# A minibinder for a DUF7768 domain-containing protein

The target is a DUF7768 domain-containing protein.

Target sequence: MGINKYNSEGYYDPTTYEALSNIEKEEKAARRVYRPLVYICSPYAGDVERNVNMARLYSRFAVRNTCIPLAPHLLFPQFMDDGIPAERELVLFMGMVLLTKCEQVWVFGSVISSGMRAEIEKAEKKNIPVRYFTEELEETPCVN

Starting binder sequence: NEFTDEEVARLARLNKEFFAADDDDEDEPFERFAALGLELLAKRSPEKVAAFQASVDLLRELMQ

A model of the two together, with the target as the first chain:
Amino acid sequence: MGINKYNSEGYYDPTTYEALSNIEKEEKAARRVYRPLVYICSPYAGDVERNVNMARLYSRFAVRNTCIPLAPHLLFPQFMDDGIPAERELVLFMGMVLLTKCEQVWVFGSVISSGMRAEIEKAEKKNIPVRYFTEELEETPCVN
Amino acid sequence: NEFTDEEVARLARLNKEFFAADDDDEDEPFERFAALGLELLAKRSPEKVAAFQASVDLLRELMQ
């Protein structure tokens, strides 16, 4: 719907027209370049190979939805050994810092591990929106 | 070259403090964890110190 440069009586109102036109222009520019950074919150422990493959699927889904995914399970195993307990603590620390810089947290699957719960709780404390999805990539209002 | 149970417990406690911190209180828990992590790596796995320090430096910039 275009911006009306005339008021209800047909009188030209350039000040209101310019203000509304500028707001619309800024919103368009933001939409064209803006891609929110989203944290991929999903299981890792257990069937690691499957969980990493699922994290790839979830990340592609975020890209398809015009987001930039940050998936800790695709990043940290490249150079950290989760089997060494101290290195696991370093990974949890680094992942949490990254989470606090994301604009949204996307939680996948029906089973929420204790690590995922800690991430969700931190996001809620920081007022970062948390969105939930099934493994079939369908958004759901809540998972418990 | 392996960390003791007490060293791991210290790291885990500092992680819990950082996880629980409010928006305006995160800097101190962050720095305490990073300092302990570097100290313990220097003792147990000095070859990993440079990589962890570089990671901490980048994360610190993100925290700003």

All structures and changes in binding described here are computed predictions, and none has been measured.

## Trial 1: Leu11 to Glu

Leu11, in the binder's first helix, rests against target Ala86 and Glu89. With glutamate in its place, predicted affinity decreases sharply, and the starting sequence remains the working design. No reliable binding arrangement emerges. The mutation probably both removes nonpolar packing and sets a negative charge against that of Glu89.

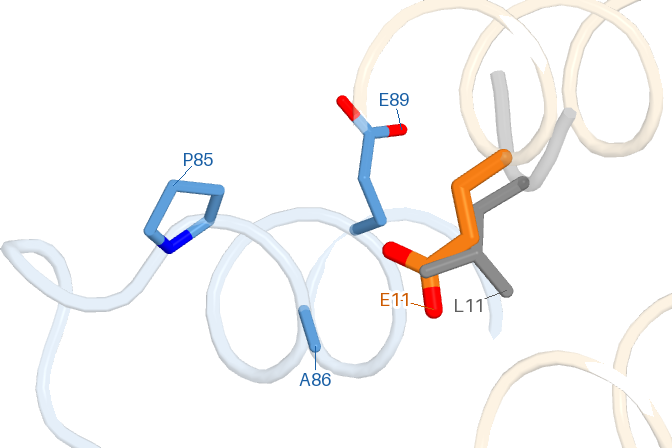
Leu11 to Glu near target Pro85, Ala86 and Glu89, with the old side chain gray, the new one orange and target residues blue. Here and below, any dashes link polar atoms that lie close in one sampled model; the description keeps to bonds found in a majority of the models.

## Trial 2: Phe18 to Met and Phe30 to Trp

Binder Phe18 (first helix) and Phe30 (second helix) both touch target Phe93 and Val97. Phe18 also meets target Met96 and makes a backbone hydrogen bond to Lys122. Mutating both greatly decreases predicted affinity, and the binder cannot be placed with confidence. Losing one ring while enlarging the other may spoil the fit around Phe93, though the two effects cannot be separated.

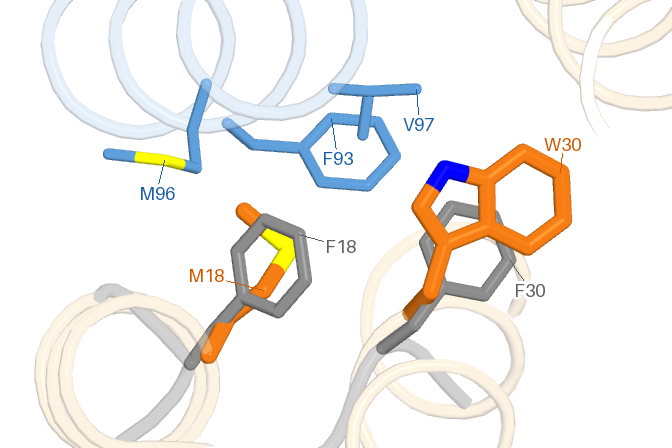
Phe18 to Met and Phe30 to Trp, with target Phe93, Met96 and Val97.

## Trial 3: Phe3 to Glu

Phe3, in the binder's opening loop, lies against target Ala86. Predicted affinity decreases when it becomes glutamate. The new side chain finds no lasting partner on the target, presumably because a carboxylate is better accommodated by water than by an alanine methyl group.

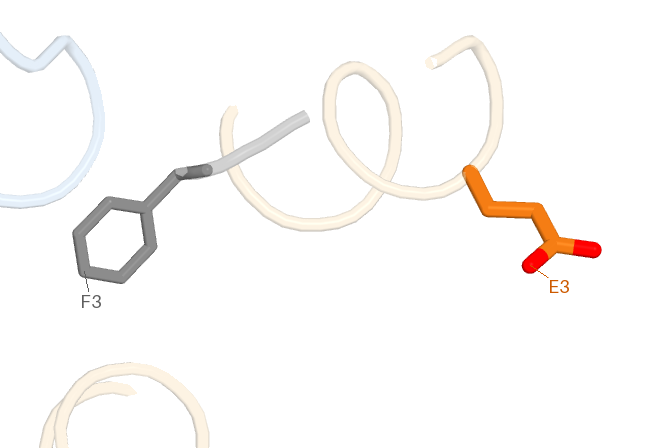
Phe3 to Glu, with the earlier binder overlaid on the new pose and no target residue near enough to show.

## Trial 4: Leu59 to Phe

In the binder's third helix, Leu59 contacts target Met94, Val97 and Leu98. Phenylalanine increases predicted affinity and enters the working design.

The ring itself touches only Val97, but binder Lys48, Phe52 and Ser55 gain contacts with target Met80, Phe93 and Met94, respectively. Meanwhile, binder Phe30 and Met63 leave Val97, and Phe19 loses its backbone hydrogen bond to target Lys122. The benefit may come from how the whole helix settles around the larger side chain.

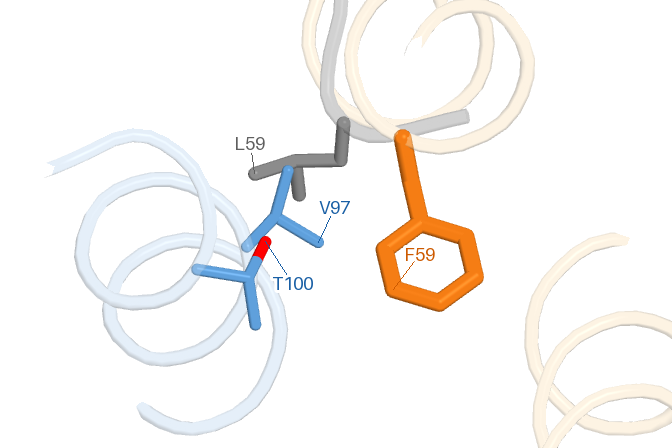
Leu59 to Phe near target Val97 and Thr100, with the earlier binder overlaid on the new pose.

## Trial 5: Lys48 to Tyr

Lys48, in the binder's third helix, touches target Met80 and forms a salt bridge with Glu87. Tyrosine brings a large decrease in predicted affinity. It keeps the Met80 contact and hydrogen-bonds to the backbone of target Phe79, but this apparently cannot repay the loss of the charge pair.

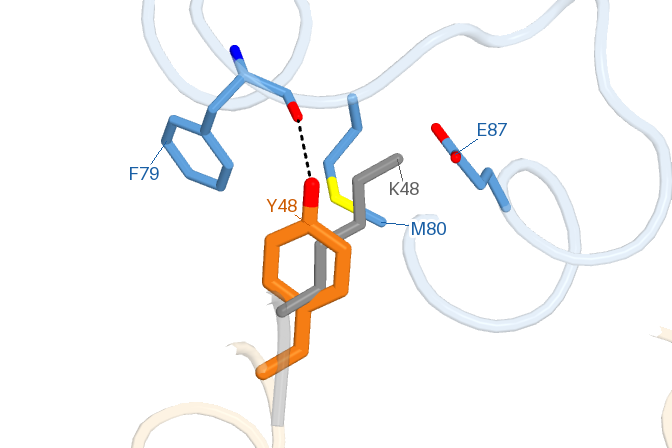
Lys48 to Tyr, with target Phe79, Met80 and Glu87.

## Trial 6: Ser55 to Glu

Ser55, midway along the binder's third helix, touches target Met94. Predicted affinity increases with glutamate, and the mutation is kept. Glu55 reaches target Leu98 as well as Met94, while binder Phe3 picks up target Ile84. Since both partners of Glu55 are nonpolar, its extra carbon atoms probably matter more than its charge.

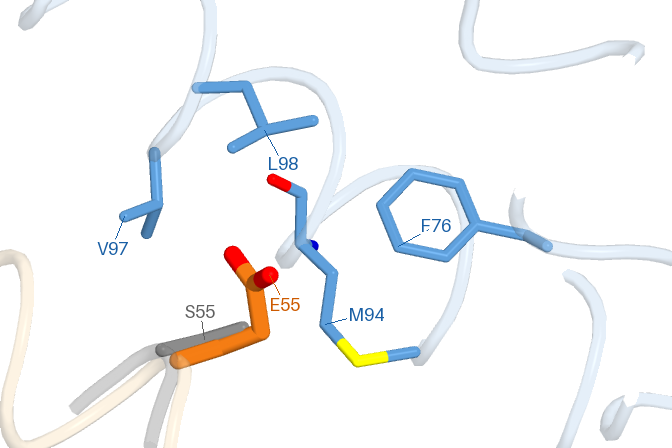
Ser55 to Glu, with target Phe76, Met94, Val97 and Leu98.

## Trial 7: Ala34 to Gly

Ala34, in the binder's second helix, only grazes target Phe93. Removing its methyl group decreases predicted affinity steeply. Glycine is similarly peripheral, yet binder Glu55 loses target Leu98, and binder Leu58 stops packing against target Lys101. Glycine favors helices much less than alanine does, so a looser binder fold is a plausible cause.

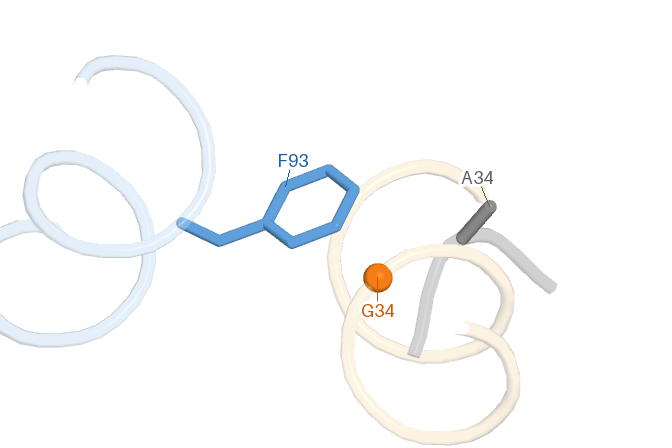
Ala34 to Gly beside target Phe93.

## Trial 8: Asn15 to Val and Phe19 to Ala

Both positions lie in the binder's first helix. Asn15 hydrogen-bonds to the backbone and side chain of target Glu89 and touches Phe93, while Phe19 covers target Leu92, Phe93 and Met96. Together, the mutations strongly decrease predicted affinity.

The binder shifts, bringing Val15 to target Met94, Val97 and Leu98, and Ala19 to target Lys101. Binder Phe52, Glu55 and Leu58 all lose contacts. Removing directional hydrogen bonds along with a large ring likely leaves the first helix unanchored, although neither mutation can be blamed alone.

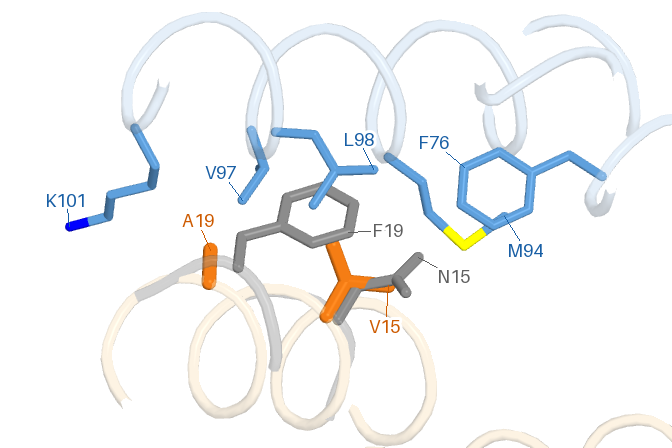
Asn15 to Val and Phe19 to Ala near target Phe76, Met94, Val97, Leu98 and Lys101, with the earlier binder overlaid on the new pose.

## Trial 9: Phe3 to Leu

The binder's loop residue Phe3 now touches target Ile84 and Ala86. With leucine here, predicted affinity decreases greatly. Only the Ala86 contact survives. Taken with the glutamate result, this suggests that the ring's reach or shape matters beyond simple hydrophobicity, though one lost contact hardly explains so large an effect.

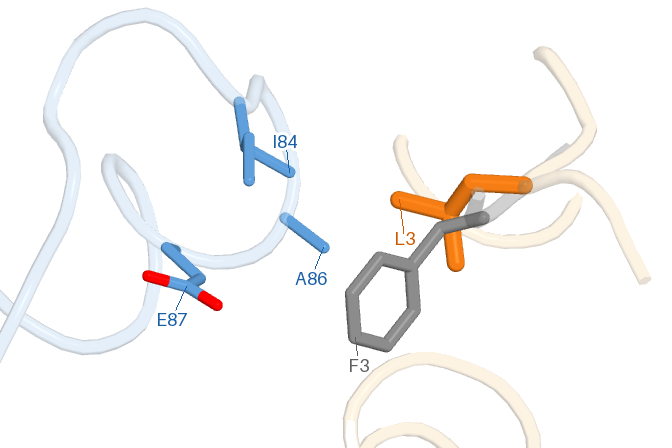
Phe3 to Leu, with target Ile84, Ala86 and Glu87.

## Trial 10: Leu40 to Phe and Glu55 to Val

Leu40, in the binder's second helix, has no persistent target contact, whereas Glu55 lies against target Met94 and Leu98. The paired mutations increase predicted affinity, and both join the working design.

Phe40 also stays off the interface, and Val55 meets target Met94 and Val97. Valine plausibly supplies nonpolar bulk without the cost of shielding a charge from water. Phe40 could help through the binder's fold, however, so the credit cannot be assigned.

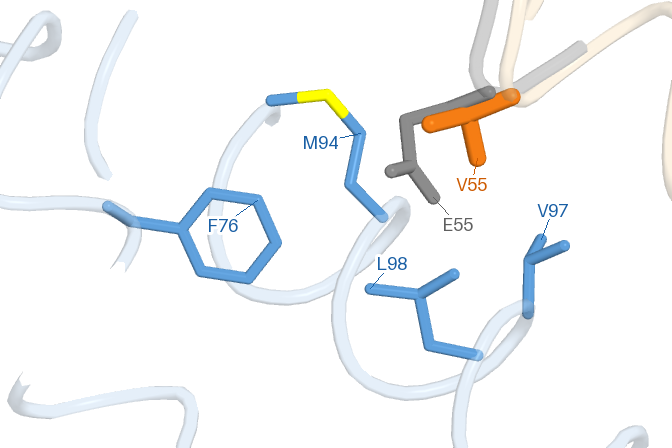
Glu55 to Val, with target Phe76, Met94, Val97 and Leu98.

## Trial 11: Leu58 to Trp

Leu58, in the binder's third helix, leans on target Lys101 and makes a backbone hydrogen bond to it. Tryptophan decreases predicted affinity. It retains both interactions and adds target Leu98, so the contacts do not account for the result.

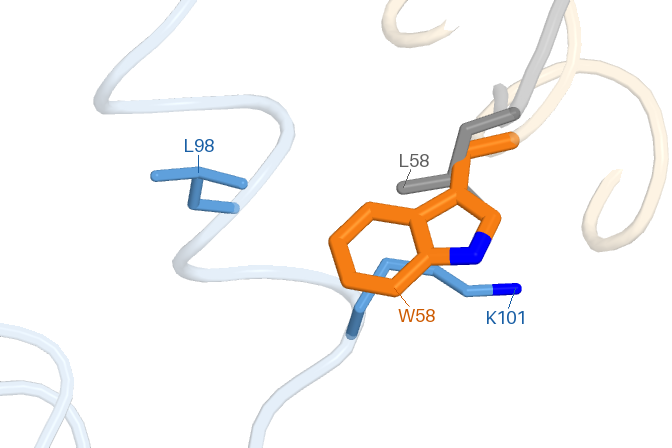
Leu58 to Trp, with target Leu98 and Lys101.

## Trial 12: Phe59 to Leu

Binder Phe59, which touches target Val97, returns to the starting leucine. A large decrease in predicted affinity follows.

Leucine regains target Met94 and Leu98, binder Phe19 and Phe30 recover the interactions lost in trial 4, and Val55 reaches target Phe79. However, binder Phe19 and Phe52 leave target Phe93, and Lys48 leaves target Met80. The reversal supports the idea that Phe59 helps by seating other residues, particularly around Phe93.

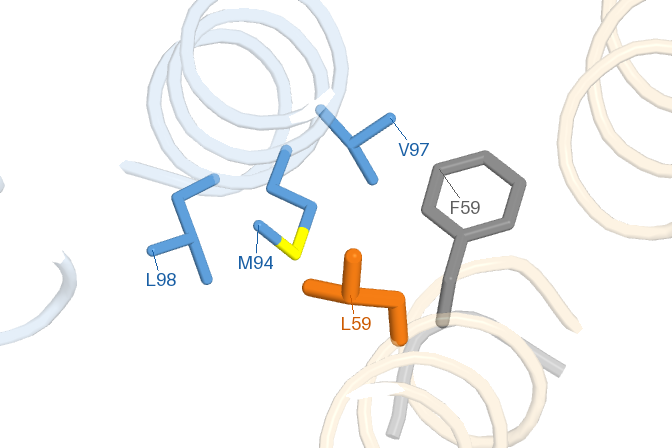
Phe59 to Leu near target Met94, Val97 and Leu98, with the earlier binder overlaid on the new pose.

## Trial 13: Phe19 to Leu

Binder Phe19 spans target Leu92, Phe93 and Met96. Predicted affinity decreases on mutation to leucine. Leu19 keeps Met96 but trades the other two for target Ala118, Glu121 and Lys122, and binder Phe18 gains packing against Lys122. These more polar surroundings seem a poor substitute for the hydrophobic patch under the ring.

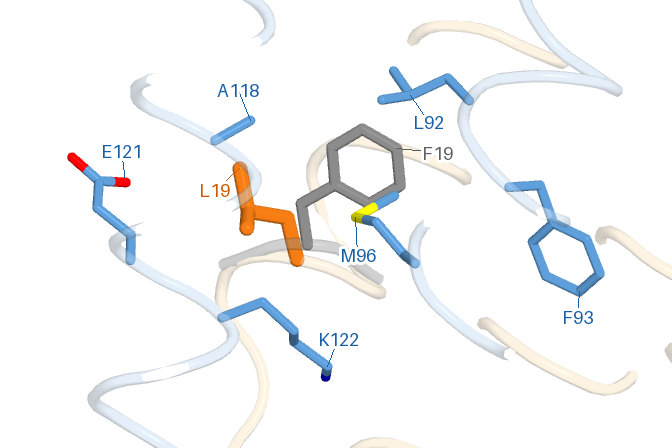
Phe19 to Leu, with target Leu92, Phe93, Met96, Ala118, Glu121 and Lys122.

## Trial 14: Phe19 to Leu and Phe52 to His

The same Phe19 mutation is now combined with one at binder Phe52, which contacts target Leu90, Phe93 and Met94 from the third helix. Predicted affinity decreases sharply, and the complex has no dependable structure. Because Leu19 alone costs less, histidine probably adds to the damage by placing a polar ring on a nonpolar surface.

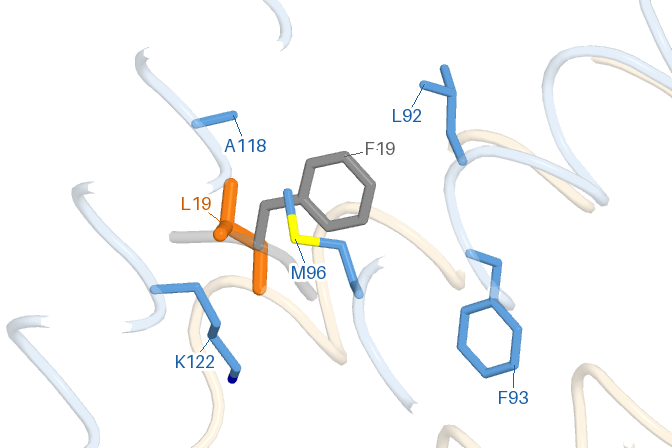
Phe19 to Leu in the double mutant, with target Leu92, Phe93, Met96, Ala118 and Lys122.

## Trial 15: Glu26 to Leu

Glu26, in the binder's second helix, forms salt bridges with target Lys122 and Lys126. Substituting leucine decreases predicted affinity by a wide margin. It merely brushes the lysines, while binder Phe30 regains target Val97 and Phe19 loses target Phe93. The missing negative charge is the likeliest cause.

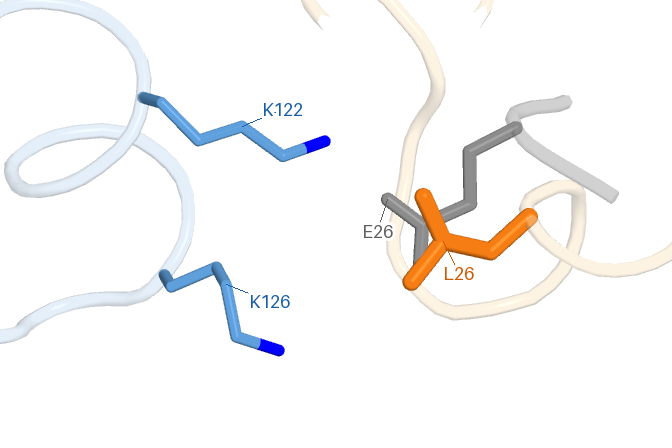
Glu26 to Leu, with target Lys122 and Lys126.

## Trial 16: Leu41 to Arg

Leu41, in the binder's second helix, sits against target Leu90. With arginine, predicted affinity decreases steeply.

Arg41 makes only glancing contact with Leu90, and binder Leu11, Phe19 and Lys48 lose target Ala86, Phe93 and Met80, respectively. In exchange, Phe59 gains target Met94 and Leu98, and Phe19 recovers its backbone hydrogen bond to target Lys122. A long, charged side chain appears to unsettle packing well beyond its own site.

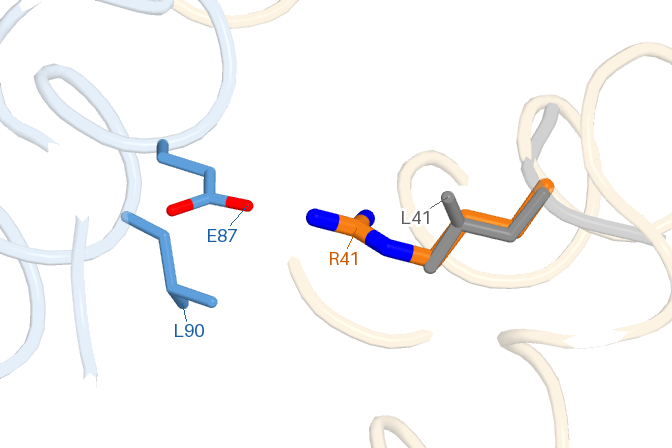
Leu41 to Arg near target Glu87 and Leu90, with the earlier binder overlaid on the new pose.

## Trial 17: Leu41 to Met

Binder Leu41, still against target Leu90 in the working design, becomes methionine. Predicted affinity decreases greatly, and no convincing bound arrangement is found. As both a charged and a nonpolar replacement fare badly, leucine's compact, branched shape may be what this site requires.

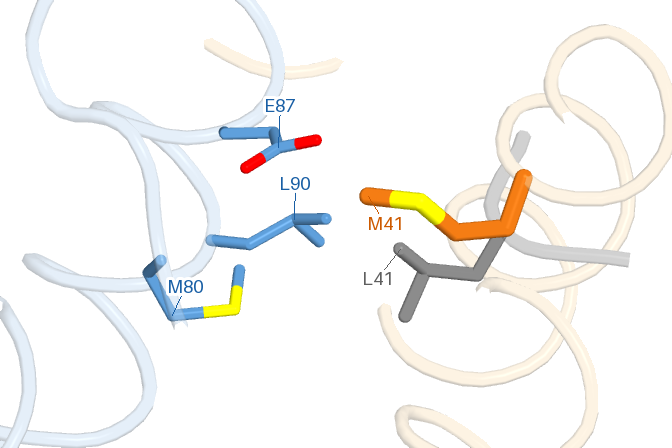
Leu41 to Met, with target Met80, Glu87 and Leu90.

## The resulting design

The best design is the working design from trial 10. Relative to the start, it carries Leu40 to Phe, Ser55 to Val and Leu59 to Phe, and its predicted affinity is much higher, with a confidently modelled interface.

Final binder sequence: NEFTDEEVARLARLNKEFFAADDDDEDEPFERFAALGLEFLAKRSPEKVAAFQAVVDLFRELMQ

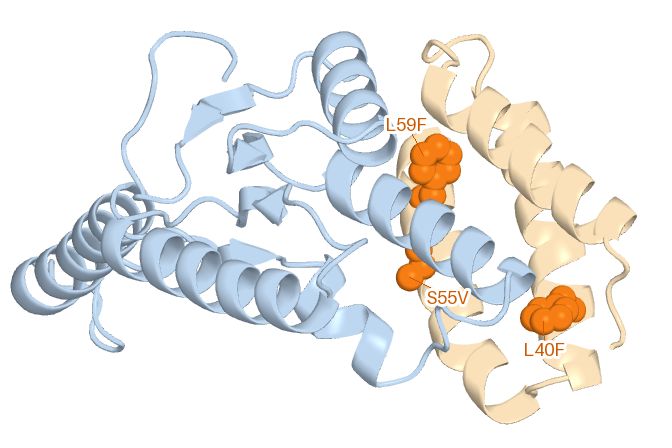
The final complex, with the target pale blue, the binder pale orange and side chains that differ from the start as orange spheres.

## What the target wants from a binder

The predictions favor aromatic coverage of the target's hydrophobic helix, from Leu90 to Val97. Binder phenylalanines 18, 19, 30, 33 and 52 surround target Phe93, although Phe33 is untested and Phe18, Phe30 and Phe52 are changed only in double mutants. Phenylalanine is also preferred at binder positions 3 and 59, and leucine at 11, 41 and 58. Valine at 55 does well alongside Phe40.

Around this core, the predictions favor complementary polar groups: binder Glu26 opposite target Lys122 and Lys126, Lys48 opposite target Glu87, and probably Asn15 opposite target Glu89. They disfavor removing those salt bridges, introducing charge at binder positions 3, 11 or 41, and placing glycine at 34. Even conservative hydrophobic swaps can be costly, and a side chain that touches more of the target does not necessarily increase predicted affinity.